# A minibinder against the ribonuclease P protein component

The target was the ribonuclease P protein component from a Thermotogaceae bacterium.

Target sequence: MKKHAFPKTQRLSKDSEFVQVLRRGKSIETPYFVLLYLENPYGNDRIGISVKKKFGNAVKRNRLKRWVREVFRTRGRRGKETGGAHFDMIILPRKKLSSRFEEMTFGEIAKPILECFEKVDRIARARDDAAHPILSE

Starting binder: ENIIEKEEIETPNHIIFLFITDSGDAYLIIYDKKKKDDDDDTEFYEFEFDEDVIIEIVRAIDGDPENLEFLKPYFKEN

This is the structural model for those sequences.
Amino acid sequence: MKKHAFPKTQRLSKDSEFVQVLRRGKSIETPYFVLLYLENPYGNDRIGISVKKKFGNAVKRNRLKRWVREVFRTRGRRGKETGGAHFDMIILPRKKLSSRFEEMTFGEIAKPILECFEKVDRIARARDDAAHPILSE
Amino acid sequence: ENIIEKEEIETPNHIIFLFITDSGDAYLIIYDKKKKDDDDDTEFYEFEFDEDVIIEIVRAIDGDPENLEFLKPYFKEN
Repeated sequence: MKKHAFPKTQRLSKDSEFVQVLRRGKSIETPYFVLLYLENPYGNDRIGISVKKKFGNAVKRNRLKRWVREVFRTRGRRGKETGGAHFDMIILPRKKLSSRFEEMTFGEIAKPILECFEKVDRIARARDDAAHPILSE
Repeated sequence: ENIIEKEEIETPNHIIFLFITDSGDAYLIIYDKKKKDDDDDTEFYEFEFDEDVIIEIVRAIDGDPENLEFLKPYFKEN
């Protein structure tokens, strides 16, 4: 069984780049996820997923990882309006999700996952507007 | 909600990050440098604290890495 045909260009591996997102990245919170993000120069978004062992057994943790990757993969058009800005991201499930995850279908969790990615896009657009020096004091 | 404080401590085998938000939530992320290609190598803890507890966490992170033992009562896993 092929577990995930997740291209290397979309995968944020555990190396020094993962650490840079932790070190330098900004965060957003949603009810189910914390997302860390950092602009990258590579021309595409990349995602890393961290799921602690207490989230559930290995089957549940791998299911969440697959579902996050699927949403990320199918959104691959997110950069079409950002003028080339792309992000390295780390997504972490919150405790609120772990208590409900077994009851949820892919359709039910895909929306909150996608909303995380959309929040990053909105923040990036707002930063472009704020890059003009209107607030120098 | 936004991060208002971020602290980092690096030890031989780990890098430890503490993030504190303007809502009073705190996140501790412990990155294991010696594990390779394993999605489960990062510990993530979230907790809600009063100001005194947050001060003790920041002191433990800024100080001796052995002070991380003080943090264990605030993590359900440790």

All structures and binding outcomes here are computational predictions, and none came from an assay.

## The binder's strands and chain ends

Owing to K6R/N78Q, the complex was predicted to strengthen. The starting design had no reliable placement on the target, but this variant did. Binder Arg6, in the first strand, lay against target Arg23 and Arg24 and hydrogen-bonded to the backbone of Leu22, Arg23 and Gly25. Arginine's guanidinium group suits the exposed carbonyls at the end of a helix. Binder Gln78, at the C-terminus, made no lasting contact, so Arg6 seemed the likelier cause, though it was not tested alone. This variant became the parent, the design on which further edits were made.

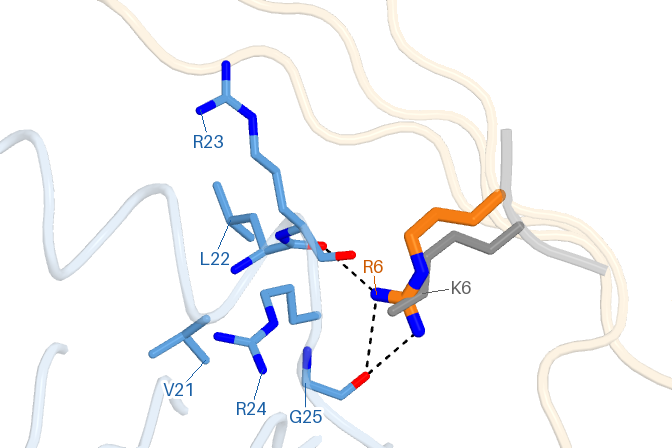
K6R beside target Leu22, Arg23, Arg24 and Gly25, with the old side chain gray, the new one orange and the target's residues blue. Here and below, any dashes link polar atoms that lie close in one sampled model; the text goes by what most predictions agree on, which may be fewer bonds.

The F19V variant was predicted to bind less strongly than the parent. Binder Phe19, in the second strand, had only grazed target Leu22, yet with valine the binder could no longer be placed with certainty. So light a contact does not explain the loss, although the ring may have supported neighbouring binder side chains.

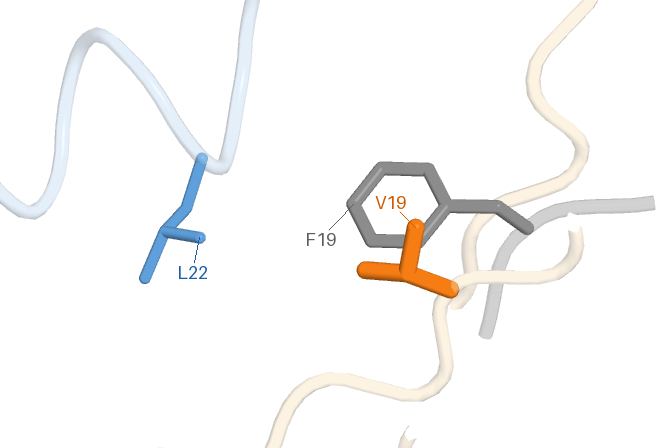
F19V beside target Leu22.

With I15V/F44H, the binder appeared to bind less tightly in the model, and its position became uncertain. Binder Ile15, in the second strand, had rested against target Val19. Binder Phe44, in the fourth, had covered target Val34 and Leu92 while its backbone hydrogen-bonded to Lys52. Valine is shorter than isoleucine and histidine more polar than phenylalanine, so either edit could have weakened a hydrophobic contact.

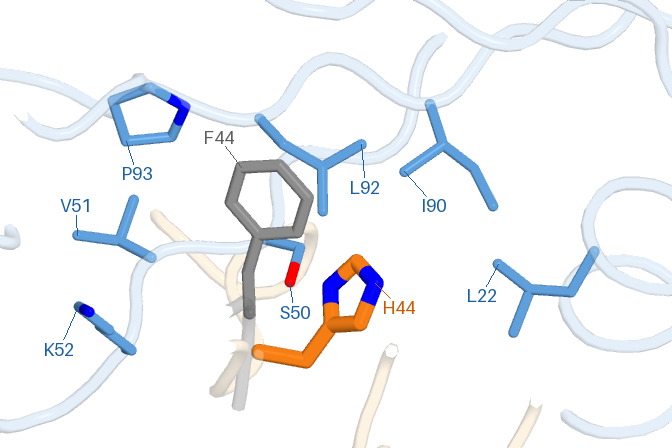
F44H near target Lys52, Leu92 and Pro93, with the variant laid onto the earlier design's pose.

## The acidic loop and the sheet face

After E1M/D39E, the modelled complex stayed about as strong as before. Met1, at the binder's N-terminus, leaned on target Glu29 as Glu1 had. In the binder's acidic loop, Asp39 had formed a salt bridge with target Lys65 and touched Ile49, hydrogen-bonding to its backbone, whereas Glu39 merely brushed target Lys14. The contacts did not show why this exchange cost so little. The parent was kept.

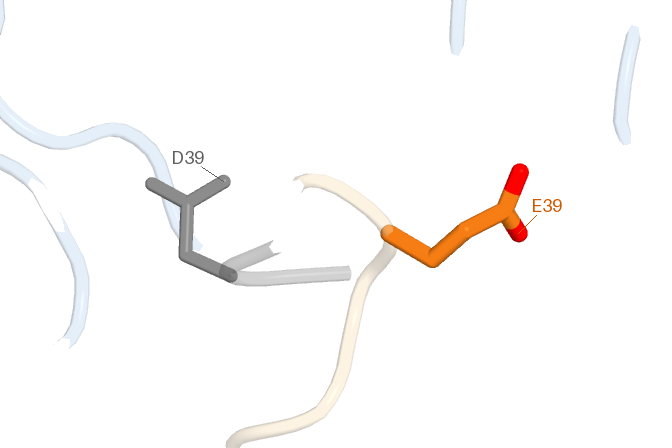
D39E, with the old binder laid onto the new pose and no target residue near enough to be drawn.

For F44Q/E77D, predicted binding fell below the parent's, and no dependable pose remained. Binder Glu77, near the C-terminus, had made no regular contact with the target. The more plausible cause was therefore at binder position 44, where a flexible polar amide replaced the ring that had covered target Val34 and Leu92.

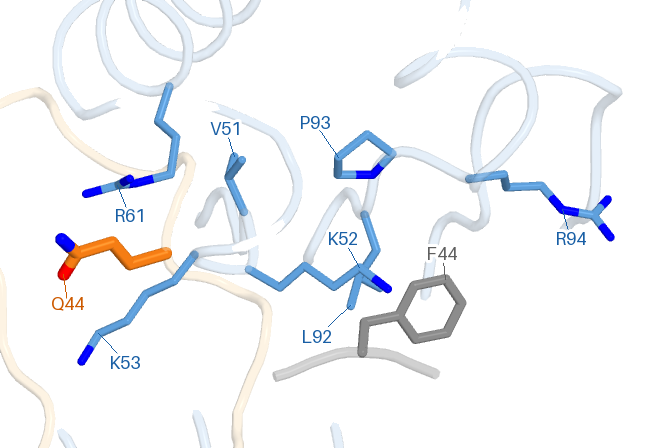
F44Q near target Lys52, Leu92 and Pro93, with the variant laid onto the earlier design's pose.

With I29L/K35H, the binder was expected to hold the target less tightly. In the binder's third strand, Ile29 had touched target Leu22 and Leu92, while Leu29 kept only Leu92. Binder His35 met target Lys14 from a loop position that had been free of contacts, but the salt bridge from binder Asp39 to target Lys65 disappeared. Either loss could have mattered, and the two edits could not be told apart.

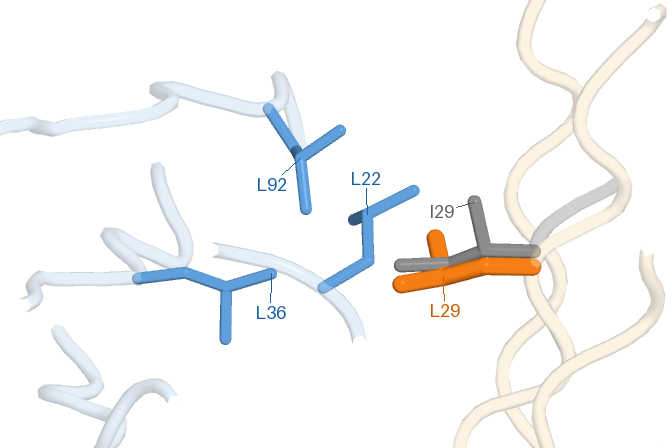
I29L among target Leu22, Leu36 and Leu92.

Owing to R6Y/F44I/K76R/Q78Y, the computed complex weakened sharply and lost its defined arrangement. Binder Lys76 and Gln78 had no persistent target partners, but the other edits changed established contacts. Tyrosine at binder position 6 could hardly reproduce arginine's hydrogen bonds to the target backbone, and isoleucine at 44 offered target Val34 and Leu92 no flat ring. Both were plausible contributors.

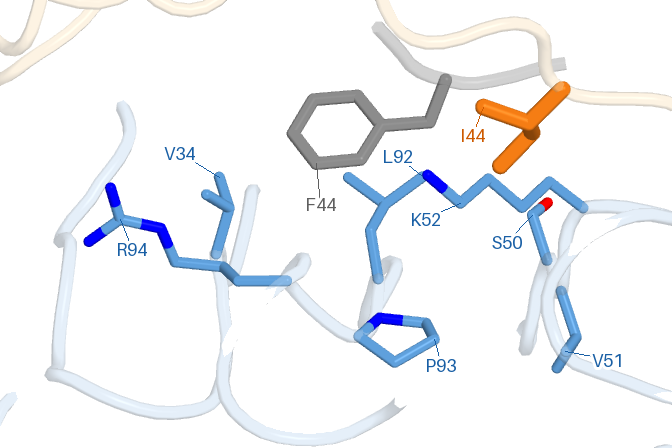
F44I near target Val34, Lys52 and Leu92.

The F44Y/K76R variant bound less strongly than the parent in the prediction. Binder Tyr44 remained against target Leu92, touched Lys52 and hydrogen-bonded to the backbone of Pro93. However, Phe44's contact with target Val34 and its backbone bond to Lys52 were gone. Binder Arg76 stayed unengaged, as lysine had. Accommodating the hydroxyl may have shifted the ring and its strand, so an added hydrogen bond did not guarantee a gain.

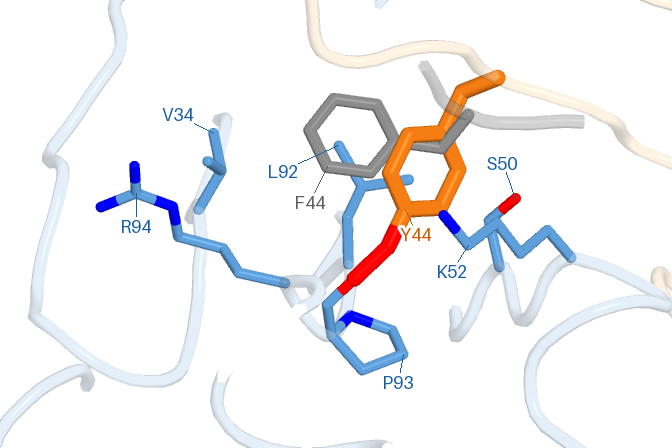
F44Y near target Val34, Lys52, Leu92 and Pro93.

With E1D/R6D/D38Q/E46D, the binder appeared to bind far less tightly, and the model could not settle its position. Binder Glu1 had touched target Glu29, and binder Asp38 had only skimmed Lys65. More was at stake at binder position 6, where aspartate cannot donate side-chain hydrogen bonds to the target's carbonyls. Binder Glu46, in the fourth strand, had formed a salt bridge with target Arg94 and a hydrogen bond to the Lys95 backbone, which the shorter aspartate might not reach.

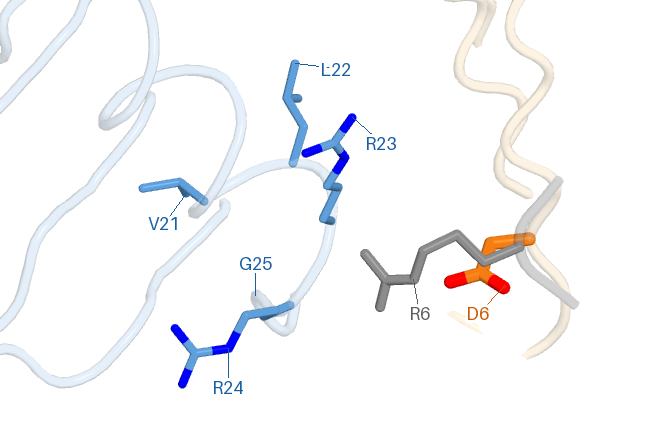
R6D beside target Leu22, Arg23, Arg24 and Gly25.

Owing to Y27K/F44L/Y45L/E46K, the complex was predicted to weaken greatly, leaving no trustworthy pose. Binder Tyr27, in the third strand, had hydrogen-bonded to target Glu29 and lain against Val34, while binder Tyr45 had just reached Lys52. These rings were removed along with binder Phe44, probably stripping cover from the target's sheet. Binder Lys46 also put a positive charge where target Arg94 had been paired with a negative one. No single edit could be blamed.

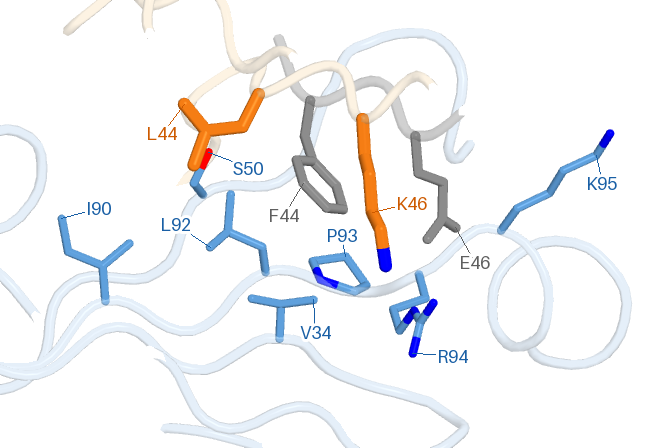
F44L and E46K near target Val34, Leu92, Arg94 and Lys95, with the variant laid onto the earlier design's pose.

## Around target Glu29

The Y27A variant was computed to bind less strongly than the parent. Alanine at binder position 27 reached neither target Glu29 nor Val34, and the backbone bond from binder Phe44 to target Lys52 was lost too. This single edit showed that the tyrosine mattered, probably because its hydroxyl served the acid while its ring covered the adjacent hydrophobic surface.

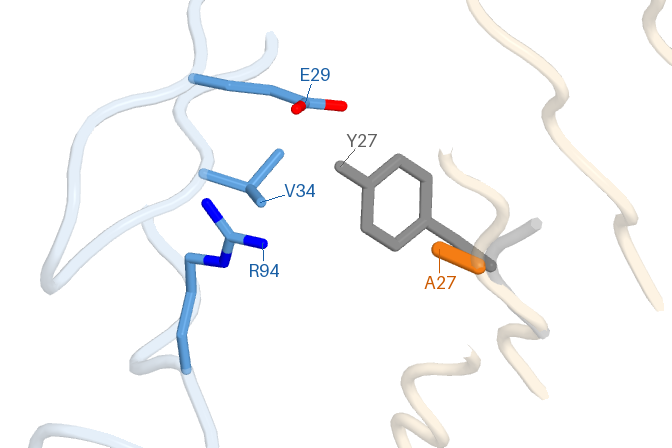
Y27A near target Glu29, Val34 and Arg94.

With T21M, the binder appeared to bind more tightly in the prediction. Binder Thr21, in the second strand, had made a glancing contact with target Glu29, and Met21 lightly touched both Ser27 and Glu29. The longer, flexible side chain may have fitted better over this target strand. The contacts explained little, however, since they were faint and the salt bridge from binder Asp39 to target Lys65 was lost. This variant became the parent.

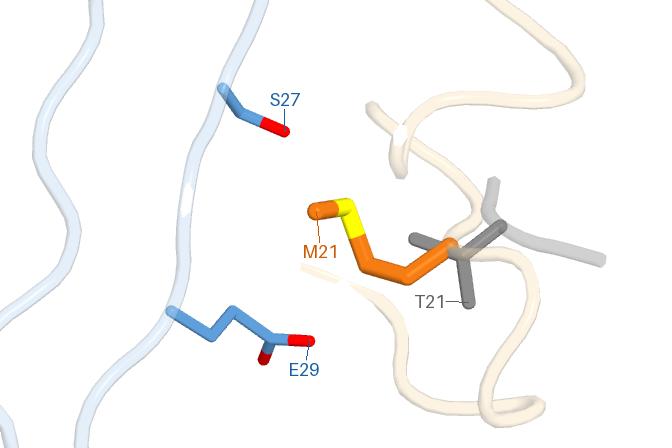
T21M beside target Ser27 and Glu29.

Following E1M/D25W, the modelled complex was about as strong as the parent's. Binder Met1 made a backbone hydrogen bond to target Ser27, which Glu1 had only grazed. In the binder's third strand, Trp25 removed the negative charge that Asp25 had held near target Glu29, and it brushed Arg94. The bridge from binder Asp39 to target Lys65 returned as well. These apparently helpful changes brought no net gain, and neither edit was carried forward.

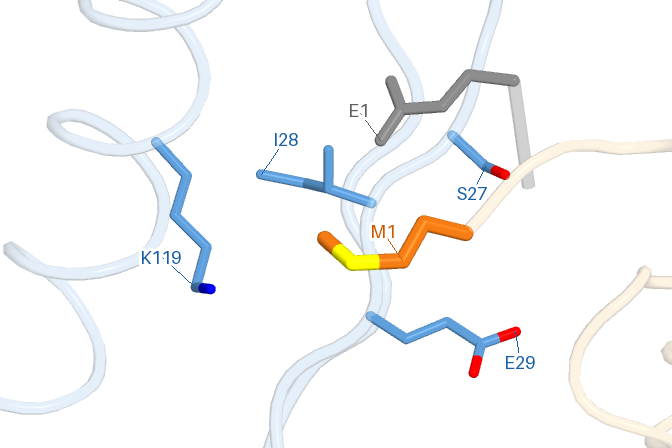
E1M near target Ser27, Ile28 and Glu29, with the old binder laid onto the new pose.

## The acidic loop and the target's helix

The I29L/Y31F/D38P/D39E variant was predicted to bind far more strongly than the parent. Binder Asp39 had by then been only loosely engaged. Glu39 formed salt bridges with target Arg11 and Arg69, settled against Gly48 and Ile49, hydrogen-bonded to the Ile49 backbone and paired its own backbone with that of Val51. Binder Pro38 rested on target Phe18, whereas Asp38 had just skimmed Ser13.

In the binder's third strand, Phe31 gave up tyrosine's hydrogen bond to target Asp15 and its contact with Leu22, but lay against Asp15, Phe18 and Val19. Binder Leu29 touched target Leu22, Leu36 and Leu92 only lightly. Elsewhere, binder Asp41 gained a salt bridge with target Lys53, binder Glu46 met Lys95, and binder Gln78 made a backbone hydrogen bond to Lys52.

Proline may have stiffened the loop so that the longer acid could reach the arginines. That remained an inference, because D39E and I29L had each appeared earlier in variants that did not improve, and no edit here was tested alone. All four passed into the new parent.

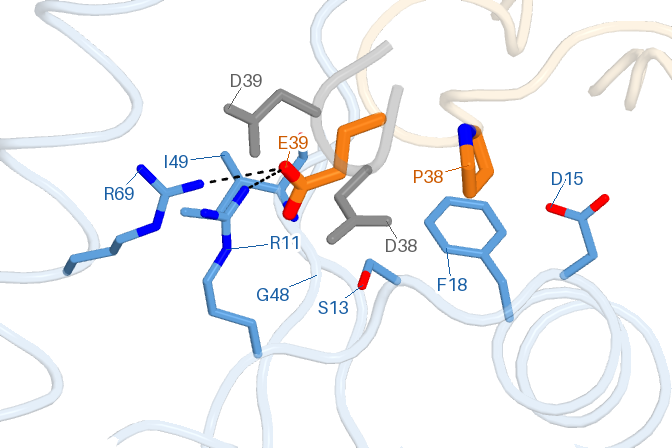
D39E and D38P near target Arg11, Phe18, Gly48, Ile49 and Arg69.

## The rim of the interface

With E1M alone, the binder was expected to bind less tightly than the new parent. Binder Glu1 had grazed target Ser27, and Met1 extended that faint contact to Ile28 and Glu29. The contacts did not account for the decline. The edit had featured in neutral variants before, but with other edits and on other parents.

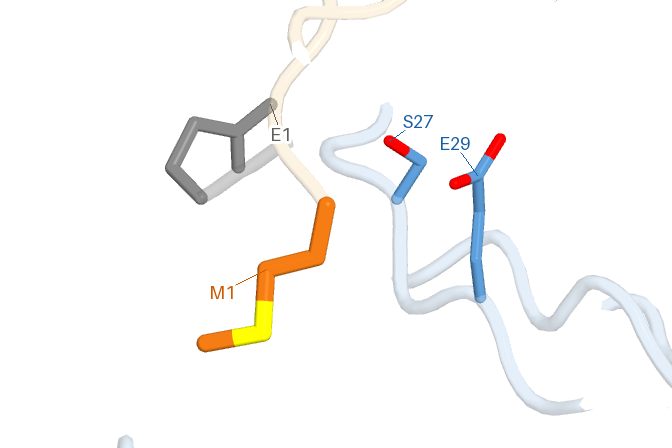
E1M near target Ser27 and Glu29, with the old binder laid onto the new pose.

With D25W alone, the predicted complex remained about as strong as before. Binder Asp25 had sat near the like charge of target Glu29 while forming a salt bridge with Arg94. Trp25 lost both interactions and leaned on Glu29 instead, and binder Leu29 closed in on target Leu92. The gains and the lost bridge may have cancelled, and the parent was kept.

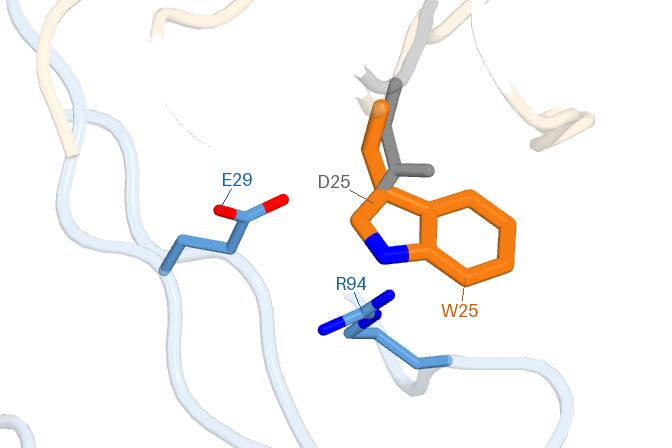
D25W near target Glu29 and Arg94.

For N2T/D25R/Y27K/D40W, computed binding was far weaker than the parent's, and the binder had no clear placement. Binder Asn2 had been only marginally in contact with target Ser27. Arginine at binder position 25 might have suited target Glu29 but would repel Arg94, and lysine at 27 removed the ring already shown to matter. Tryptophan at 40 removed an acid that had bridged target Arg61 and Lys65 from the binder's loop. These likely costs could not be separated.

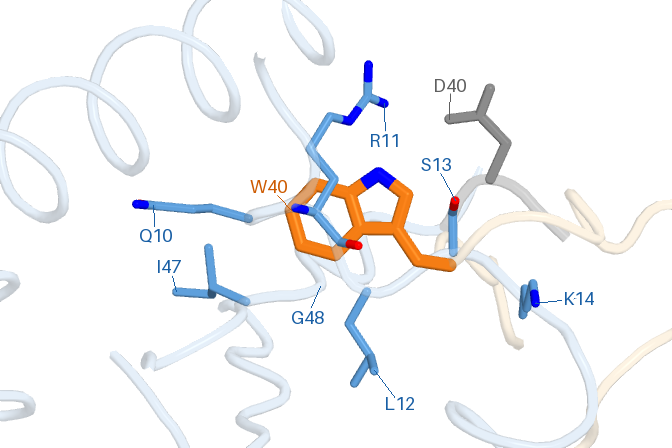
D40W near target Arg11, Leu12, Ser13 and Lys14, with the variant laid onto the earlier design's pose.

## What this target wants

The best design overall carried K6R/T21M/I29L/Y31F/D38P/D39E/N78Q. It had a confidently modelled interface and was predicted to bind far better than the starting design.

Final binder: ENIIEREEIETPNHIIFLFIMDSGDAYLLIFDKKKKDPEDDTEFYEFEFDEDVIIEIVRAIDGDPENLEFLKPYFKEQ

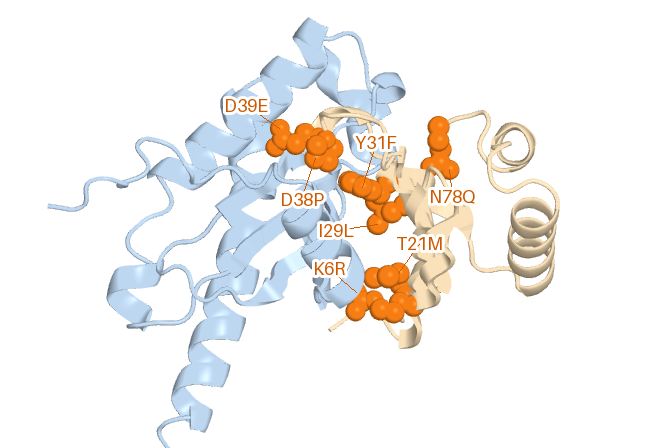
The whole final complex, with the target pale blue, the binder pale orange and the side chains that differ from the start shown as orange spheres.

The predictions favored hydrophobic, largely aromatic cover for the target's sheet and the neighbouring helix. Binder Phe44 covered target Val34 and Leu92, and every variant that replaced it did worse, though always alongside other edits. Single edits supported keeping binder Tyr27 by target Glu29 and Val34, Phe19 by Leu36, and Met21 by Glu29. Along the helix, binder Ile15, Phe17, Phe31 and Pro38 together covered target Phe18, Val19 and Leu22.

Around this core, the predictions favored well-placed acids for the target's basic residues: binder Glu39 for Arg11 and Arg69, Asp40 for Arg61 and Lys65, Asp41 for Lys53, Glu46 for Arg94, and Glu8 for Arg23. Binder position 6 was an exception, where arginine appeared to suit the target backbone at the end of the helix.

They argued against shrinking the binder's aromatic residues, putting polar groups at position 44, replacing Arg6, or removing or reversing the charges at 40 and 46, although the evidence for 6, 40, 44 and 46 came from combined edits. Extra hydrophobic bulk at binder positions 1 and 25 brought no predicted benefit.